Predicted effects of substitutions in a nanobody against a tyrosine recombinase

The target is a site-specific tyrosine recombinase, a member of a family of enzymes that cut and rejoin DNA at defined sequences; the chain studied may be one domain of it. All structures and outcomes described here were computed, none was measured, and whether any of these designs really binds is unknown.

Target sequence: MAKKNQLTKSDHLEYDEYNRLLDCLHKDKQFIWELYATLSFCTACRASDILNLKWEDIVGKHRLTITEKKTRKPRMIILNPSVQEKLRQLRRLLGDPYLDGYIFFNKSTGMPLTIQYVNRVLKTFKKKYNLDIENFSTHTFRKTFGRYVYDSQNHSAESLLLLNKILNHSNIDVTKAYIGITQDEINGIYNSIKL

The binder is a nanobody of 120 residues, and both chains are numbered sequentially from their first residue shown.

Starting nanobody sequence: QVQLQESGGGSVQAGGSLRLSCVASGSSISDYVMDWYRQAPGKQRELVAGILPGDLTEYGDFVKGRFTISRDNAKNTVYLQMDSLKPEDTAVYYCAAEPTTSRDPNKKYWGHGTQVTVSS

Structure prediction before any mutation:
Amino acid sequence: MAKKNQLTKSDHLEYDEYNRLLDCLHKDKQFIWELYATLSFCTACRASDILNLKWEDIVGKHRLTITEKKTRKPRMIILNPSVQEKLRQLRRLLGDPYLDGYIFFNKSTGMPLTIQYVNRVLKTFKKKYNLDIENFSTHTFRKTFGRYVYDSQNHSAESLLLLNKILNHSNIDVTKAYIGITQDEINGIYNSIKL
Amino acid sequence: QVQLQESGGGSVQAGGSLRLSCVASGSSISDYVMDWYRQAPGKQRELVAGILPGDLTEYGDFVKGRFTISRDNAKNTVYLQMDSLKPEDTAVYYCAAEPTTSRDPNKKYWGHGTQVTVSS
């Protein structure tokens, strides 16, 4: 038995577990963190770009346009009506903060929160909600987006190319790592052969 | 900028309890991650407990439900309730404050520590 070759679960949440996380955060009135998880998934932006967002970037907007800090590449992200309504609801629950303020900020300074702090918050939620994931961090929601798209497109090669473009990855191997193609999935391909 | 002063350490028999306090001055702790660390002789400092803004909490695995972190923002004070103490808990306990907006990852403020000694 080759125990060394067993793969651990990757860094993404299954979509049902992601939705369970959102429900738990909502019930616990953790609306700012529900908003973070929503924005991170729906935009597939990196934490550094999300933490720089102001309310005016998303409220009443059909599109979010950013220039990624890491890659310096522009992205245009569609905020569909369902997403817009969710963002409006969360803003209301957060007390209708001013449009010219950062969304994720330190009250004492008005400055954006650090990735380090956000990762510590996520770690507490992993434990509190017993999330079914090995590594839970600010990268998780981008990876969850990537896996969600790949699954919804029936694991097509075209979906990998689209994801590579959307996520601004330097090569396709980075995108493959994000999706976390498992040995069980590979084995399933072989097991599906019918002669 | 933030100064931290621990108190409440001392000697106790195994199975006993202690309550550590950390009083902060110079800034409000409400927007800081407040931690308790410990260091036994010859060992690395290790996280005992953390309390985040919004009162989310984190504990080291060795705590196993024996310790409880809390804070009182009005008194600018963080507490560590330590129950069911074991000789292995003998260490210097440090209060720490981590800002949520610092761009310098080394910017954590430390108290001077308080000794906890648990005798068998």

In its modelled pose, the starting nanobody sat on a target helix running from Q116 to K127 and on the loop before it, N106 to T114. In CDR1, D31 hydrogen-bonded to target S108 and touched target N106, V33 lay against target Y117, and D35 formed a salt bridge with target R120. In CDR2, L52, P53 and L56 covered nonpolar parts of the helix, while E58 also paired with target R120. In CDR3, E98 reached target Q116 and R120, T100 hydrogen-bonded to target N106 and T114, T101 rested on target N106 and M111, and K108 lay near target R120, a residue of like charge. Each mutant below was built on the running best, which at the outset was this starting design.

1. The first mutant was D31A/T100F, one substitution in CDR1 and one in CDR3. It was predicted to destabilize the complex severely, so the running best stayed as it was. Before the change, D31 hydrogen-bonded to target S108 and T100 to target N106. Afterwards the model could not place either new residue reliably. A likely reason is that neither alanine nor phenylalanine has a side chain able to hydrogen-bond, but the pair cannot be separated.

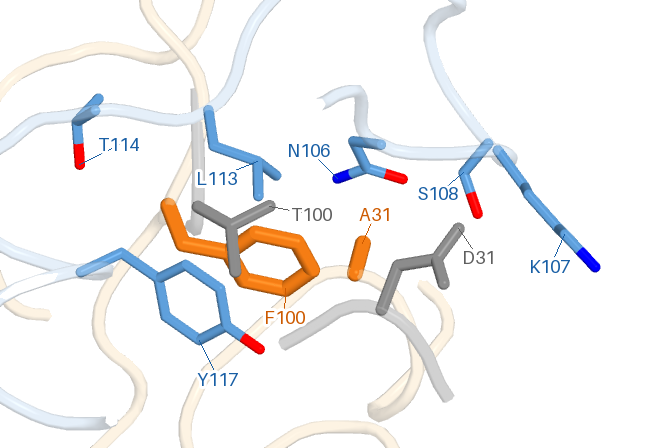
Binder substitutions D31A and T100F near target N106, S108, T114 and Y117, with the old side chains in gray, the new ones in orange and the target's residues in blue. Each close-up shows one of several predicted models, with close polar atoms joined by dashes; the text counts only contacts that most of the models share.

2. P53W/T100L changed CDR2 and CDR3 together. Predicted affinity fell steeply, and neither substitution was kept. P53 had rested on target Y117, and T100 had combined contact with that tyrosine and hydrogen bonds to target N106 and T114. No trustworthy new contacts could be read from the model. Leucine cannot replace a side-chain hydrogen bond and tryptophan is far bulkier than proline; either may have contributed.

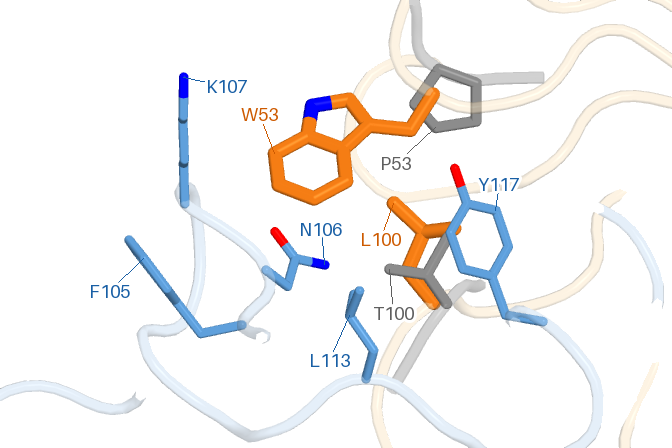
Binder substitutions P53W and T100L near target N106, L113 and Y117.

3. D31W/D35W replaced two acidic residues of CDR1 with tryptophan. Computed binding went down by a large margin, leaving the running best unchanged. D31 had bonded to target S108, and D35 had held target R120 through a salt bridge. The new arrangement was too uncertain to interpret, but the loss of two negative charges, one of them facing an arginine, probably mattered.

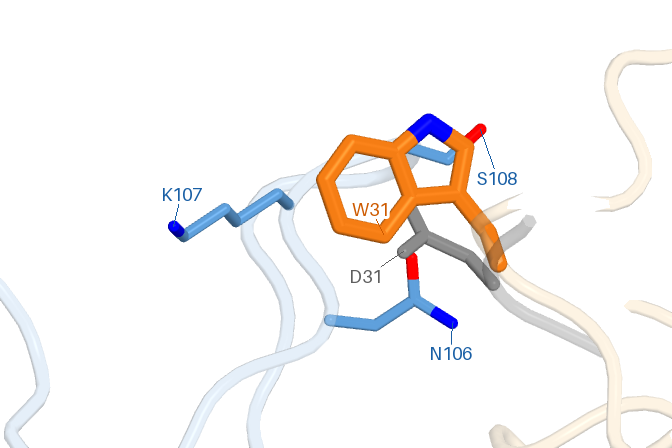
Binder substitution D31W near target N106, K107 and S108.

4. V33Y/L56M altered a CDR1 residue against target Y117 and a CDR2 residue against target T124 and F125. The mutant was predicted to be strongly destabilizing and was set aside. Its pose was not dependable, so the lost contacts cannot be traced. Tyrosine is much larger than valine and may have been hard to fit at 33, although L56M could also share the blame.

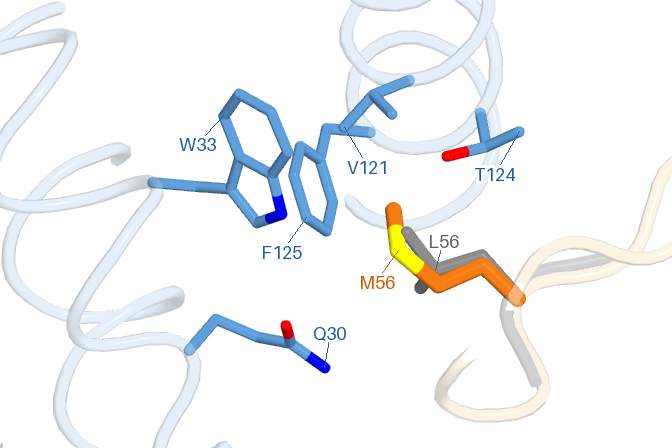
Binder substitution L56M, laid onto the earlier design's pose, near target Q30, T124 and F125.

5. L52H was a single substitution at the center of CDR2. Predicted affinity was essentially unchanged, and the leucine was retained. L52 had touched target Y117, R120, V121 and T124; H52 kept only R120 and V121. Elsewhere, D31 gained contact with target S108, V33 with target R120, and E58 a hydrogen bond to target T124. These gains may have offset the smaller nonpolar contact.

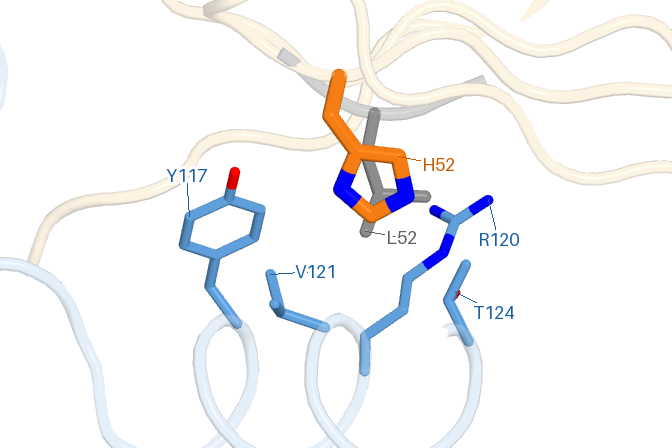
Binder substitution L52H near target Y117, R120, V121 and T124.

6. E58D/K108P shortened an acidic side chain in CDR2 and removed a lysine from CDR3. This mutant was predicted to stabilize the complex, and both substitutions were carried forward. E58 had paired with target R120, whereas D58 formed salt bridges with target K123 and K127. P108 made no lasting contact with the target. Nearby, the backbone of Y59 gained a hydrogen bond to target K127, and D61 a salt bridge with the same lysine. The improvement fits better charge matching, including the removal of a positive charge near target R120, but the two substitutions were not tested apart.

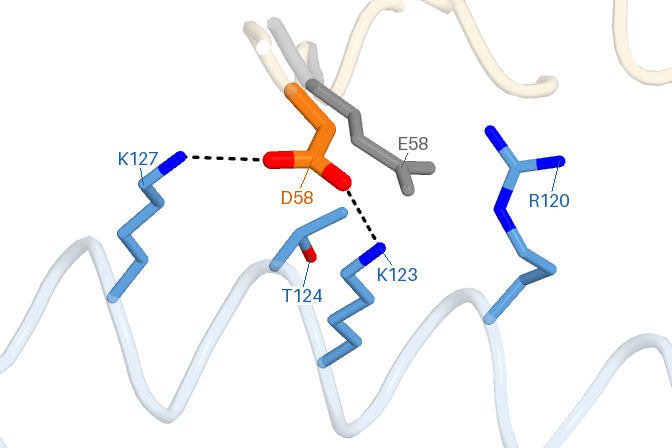
Binder substitution E58D near target R120, K123, T124 and K127.

7. D35E/L52M, made on that new running best, kept the charge at 35 and a nonpolar side chain at 52. Even so, computed binding dropped sharply, and the mutant was rejected. E35 still formed the salt bridge with target R120, and M52 touched the same four target residues as L52. What disappeared lay elsewhere: D58 lost target K123, and E98 lost its hydrogen bond to target Q116. These contacts alone do not account convincingly for so large a fall.

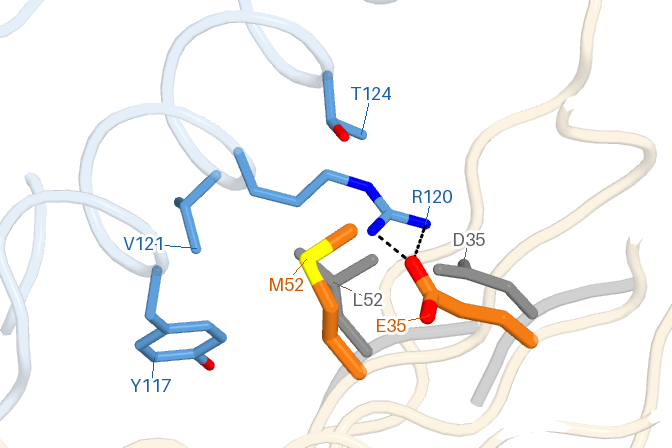
Binder substitutions D35E and L52M near target Y117, R120, V121 and T124.

8. D58Y tested the recently changed CDR2 position on its own. It was predicted to destabilize the complex badly, so D58 remained. The aspartate had bridged target K123 and K127; with tyrosine, the pose could no longer be trusted. The plainest inference is that a neutral side chain cannot supply the negative charge those two lysines favor.

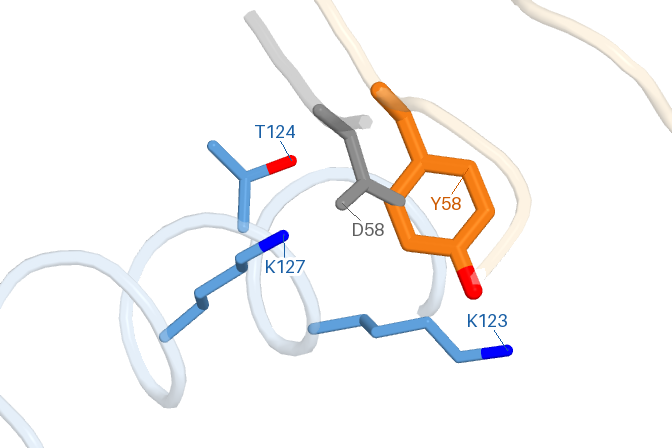
Binder substitution D58Y near target K123, T124 and K127.

9. L56Y/Y59W introduced two aromatic side chains into CDR2. A large fall in predicted affinity followed, and the running best held. Y56 kept its contact with target T124 and F125 and added a hydrogen bond to target Q30. W59, however, lost the backbone hydrogen bond to target K127 and retained only slight contact there. L52 also lost target T124, and D61 its salt bridge with target K127. The lost polar contacts around that lysine may have outweighed the gain at Q30.

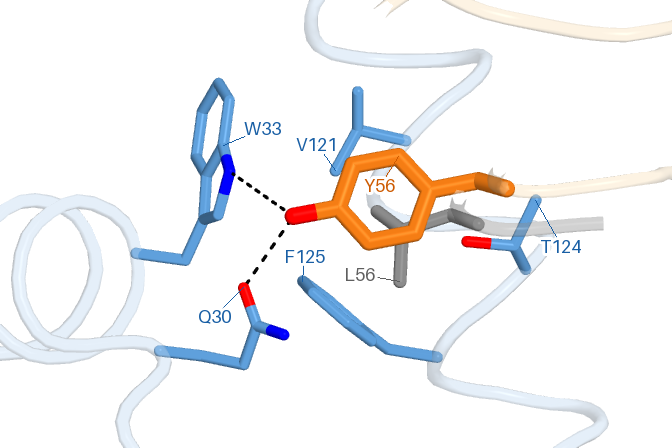
Binder substitution L56Y near target Q30, T124 and F125.

10. R103S removed a positive charge from CDR3. Computed binding stayed about level, and the arginine was kept. R103 had only grazed target T109, and S103 made similarly slight contact with target M111. With so little interface at stake before or after, a neutral result is unsurprising.

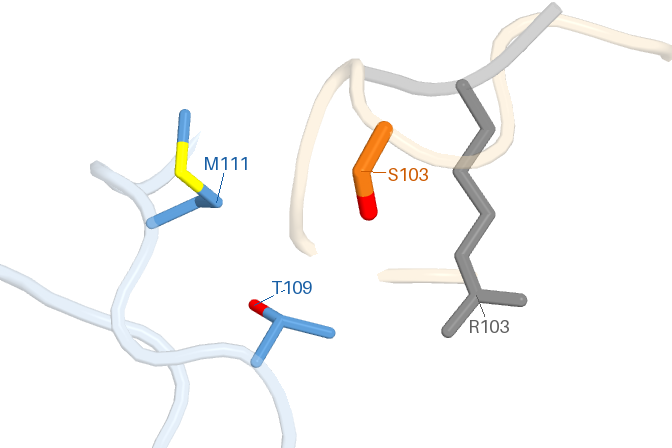
Binder substitution R103S near target T109 and M111.

11. D58A/T101Q combined a CDR2 and a CDR3 substitution. The mutant was predicted to be much less stable in complex, and neither change was adopted. A58 lost both lysine salt bridges and only brushed target T124. Q101 gave up target M111 but gained contact and a hydrogen bond with target T109. L52 lost target T124, and E98 lost target Q116. Loss of the charge at 58 is a probable contributor, though Q101 cannot be excluded.

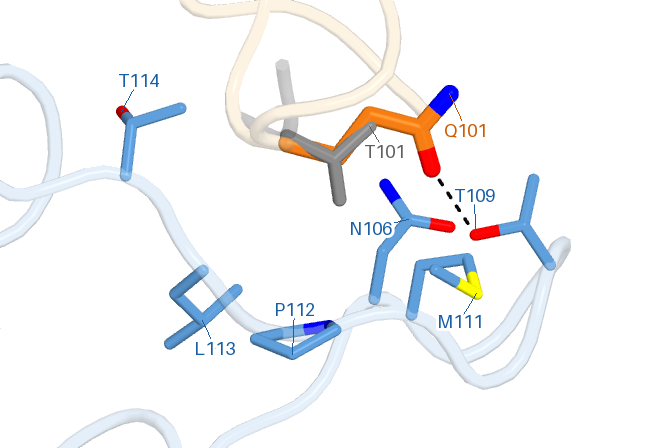
Binder substitution T101Q near target N106, T109, M111 and T114.

12. P53L was a single CDR2 substitution. Predicted affinity rose, and L53 joined the running best. Like P53, L53 lay against target Y117, and its backbone now also hydrogen-bonded to that residue. S30 gained a hydrogen bond to target S108, while D58 gained contact with target T124 but lost target K123. L52 lost target T124, and E98 lost target Q116. Leucine's larger nonpolar side chain probably suits the tyrosine surface.

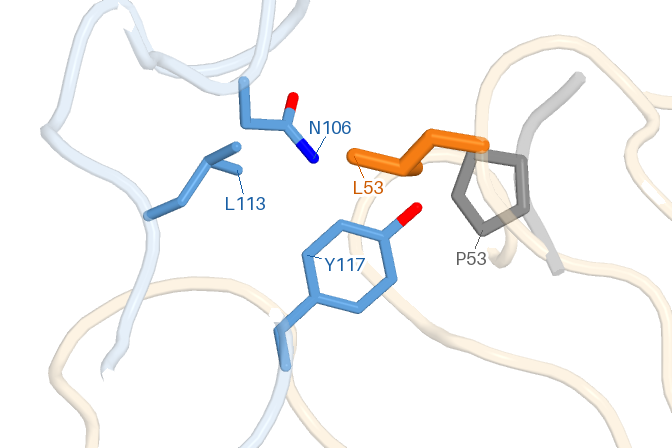
Binder substitution P53L near target N106, L113 and Y117.

13. D35Y/T101Y put tyrosines into CDR1 and CDR3. The complex was predicted to be greatly destabilized, so both original residues stayed. Y35 still touched and hydrogen-bonded to target R120 but could not form the salt bridge. Y101 exchanged target M111 for N106 and T109, and E98 moved against target R120. The missing negative charge at 35 may explain part of the loss; the share due to Y101 is unknown.

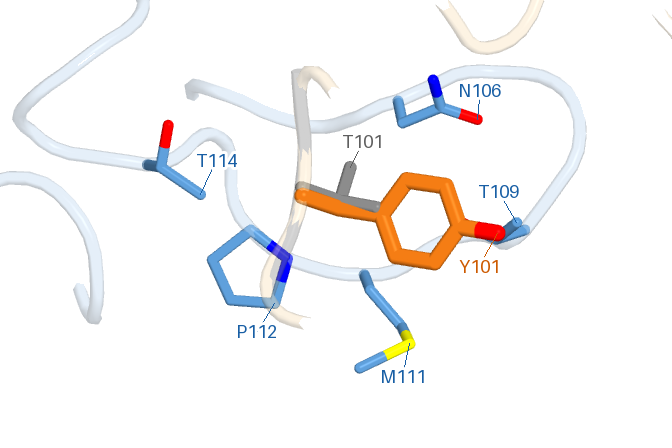
Binder substitution T101Y near target N106, T109, M111 and T114.

14. V33A/K107S trimmed a CDR1 side chain and replaced a CDR3 lysine. Computed binding went up, and both substitutions were carried forward. A33 still lay against target Y117, while position 107 had no lasting target contact before or after. T101 gained a hydrogen bond to target T109 and contact with target P112 and L113. In exchange, S30 lost its hydrogen bond to target S108, and E98 its salt bridge with target R120. The broader contact of T101 may have helped, but which substitution brought it about is unresolved.

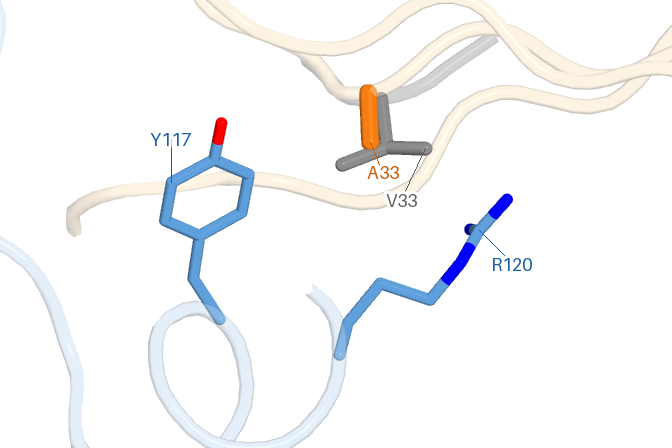
Binder substitution V33A near target Y117 and R120.

15. S30H/D35W changed two CDR1 positions. It was predicted to destabilize the complex, and the running best was left alone. H30 preserved the backbone hydrogen bond to target N106 and added contact with target S108. W35 still touched target R120 but lost the salt bridge, even as E98 regained one with that arginine. The uncharged side chain at 35 is a reasonable suspect, not an isolated cause.

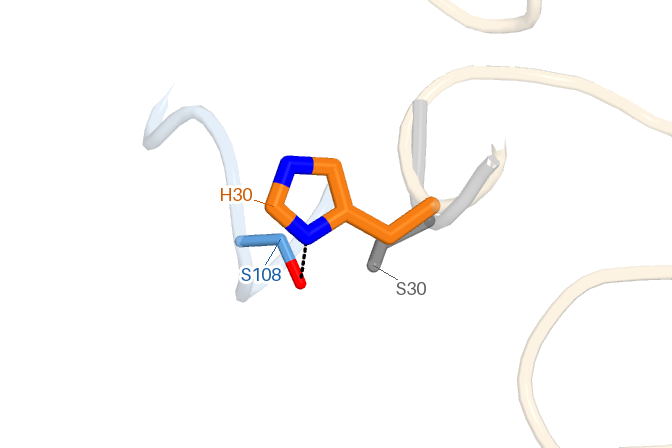
Binder substitution S30H near target S108.

16. T101D placed a negative charge in CDR3. Predicted affinity fell, and T101 was retained. D101 kept the hydrogen bond to target T109 and contact with target M111, but lost contact with target N106, P112 and L113. T100 also lost a backbone hydrogen bond to target T114. New contacts made by S30, D31 and E98 did not make up the difference. A charged side chain is probably less at home beside this partly nonpolar loop.

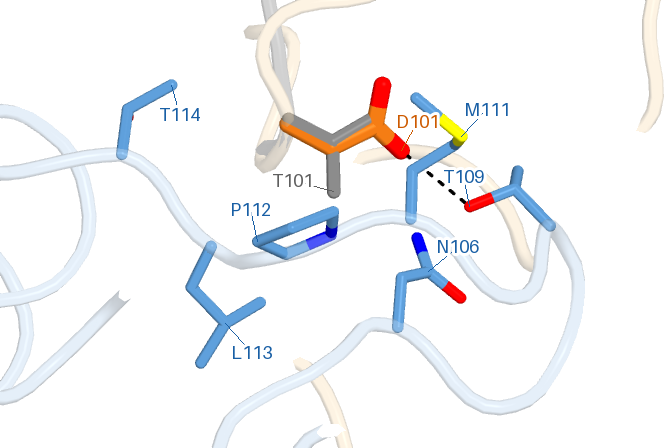
Binder substitution T101D near target N106, T109, M111, P112 and L113.

17. D35G/T100S reduced side chains in CDR1 and CDR3. Computed binding went down, and neither substitution was accepted. G35 had no lasting contact with the target, so the salt bridge with target R120 vanished. S100 kept its hydrogen bond to target N106 and its contact with target Y117, but lost one of the backbone hydrogen bonds to target T114. Glycine's lack of a charged side chain is the simplest explanation, though the pair was not split.

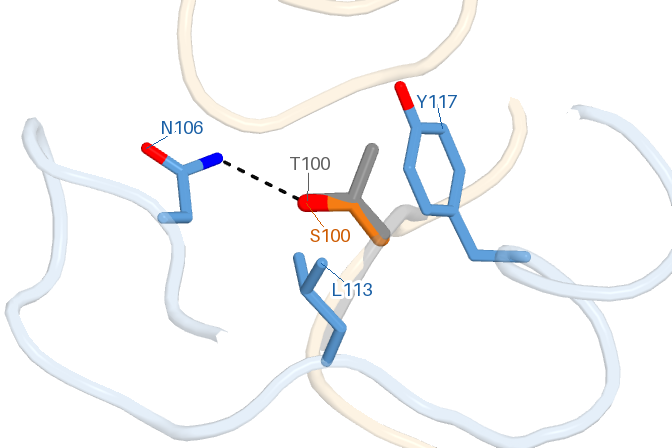
Binder substitution T100S near target N106, L113 and Y117.

The best design overall was mutant 14, which carries V33A, P53L, E58D, K107S and K108P. Its affinity was predicted to be far higher than that of the starting design.

Final nanobody sequence: QVQLQESGGGSVQAGGSLRLSCVASGSSISDYAMDWYRQAPGKQRELVAGILLGDLTDYGDFVKGRFTISRDNAKNTVYLQMDSLKPEDTAVYYCAAEPTTSRDPNSPYWGHGTQVTVSS

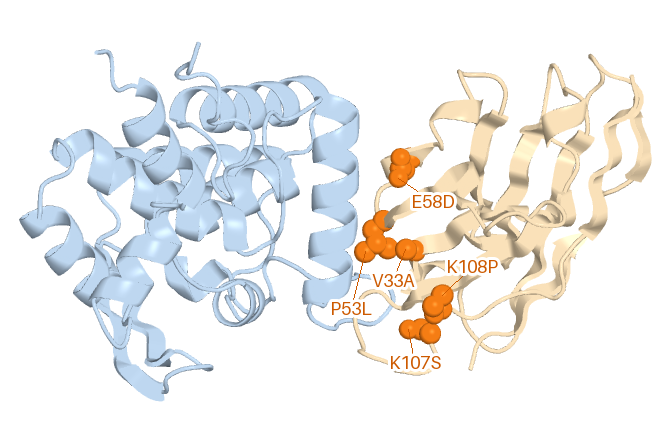
The whole final complex, with the target in pale blue, the binder in pale orange and the side chains that differ from the start as orange spheres.

What this target wants, as far as the predictions go, is charge matched to its basic helix and modest side chains elsewhere. The clearest case is binder position 58, facing target K123 and K127. Aspartate is favored there, and tyrosine alone was predicted to be very harmful. D35, opposite target R120, is also favored: every mutant that replaced it fared worse, even the one with glutamate, but always alongside a second substitution. D31 deserves the same cautious protection for its polar contact with target S108.

Against target Y117, the predictions favor leucine at 53 and tolerate alanine at 33; the mutants with tryptophan at 53 or tyrosine at 33 did poorly, though each carried another change. Nonpolar leucines at 52 and 56 suit the helix, yet histidine at 52 was predicted to be neutral, so that position is not strict. Along the target's loop, threonine is favored at both 100 and 101: small, able to hydrogen-bond and partly nonpolar. At 101, aspartate alone was predicted to be worse.

The main things to avoid are losing the acidic groups that face target R120, K123 and K127, and adding bulk at 33 or 53 without testing it singly. Removing lysines at 107 and 108 accompanied predicted gains, but their separate effects remain open.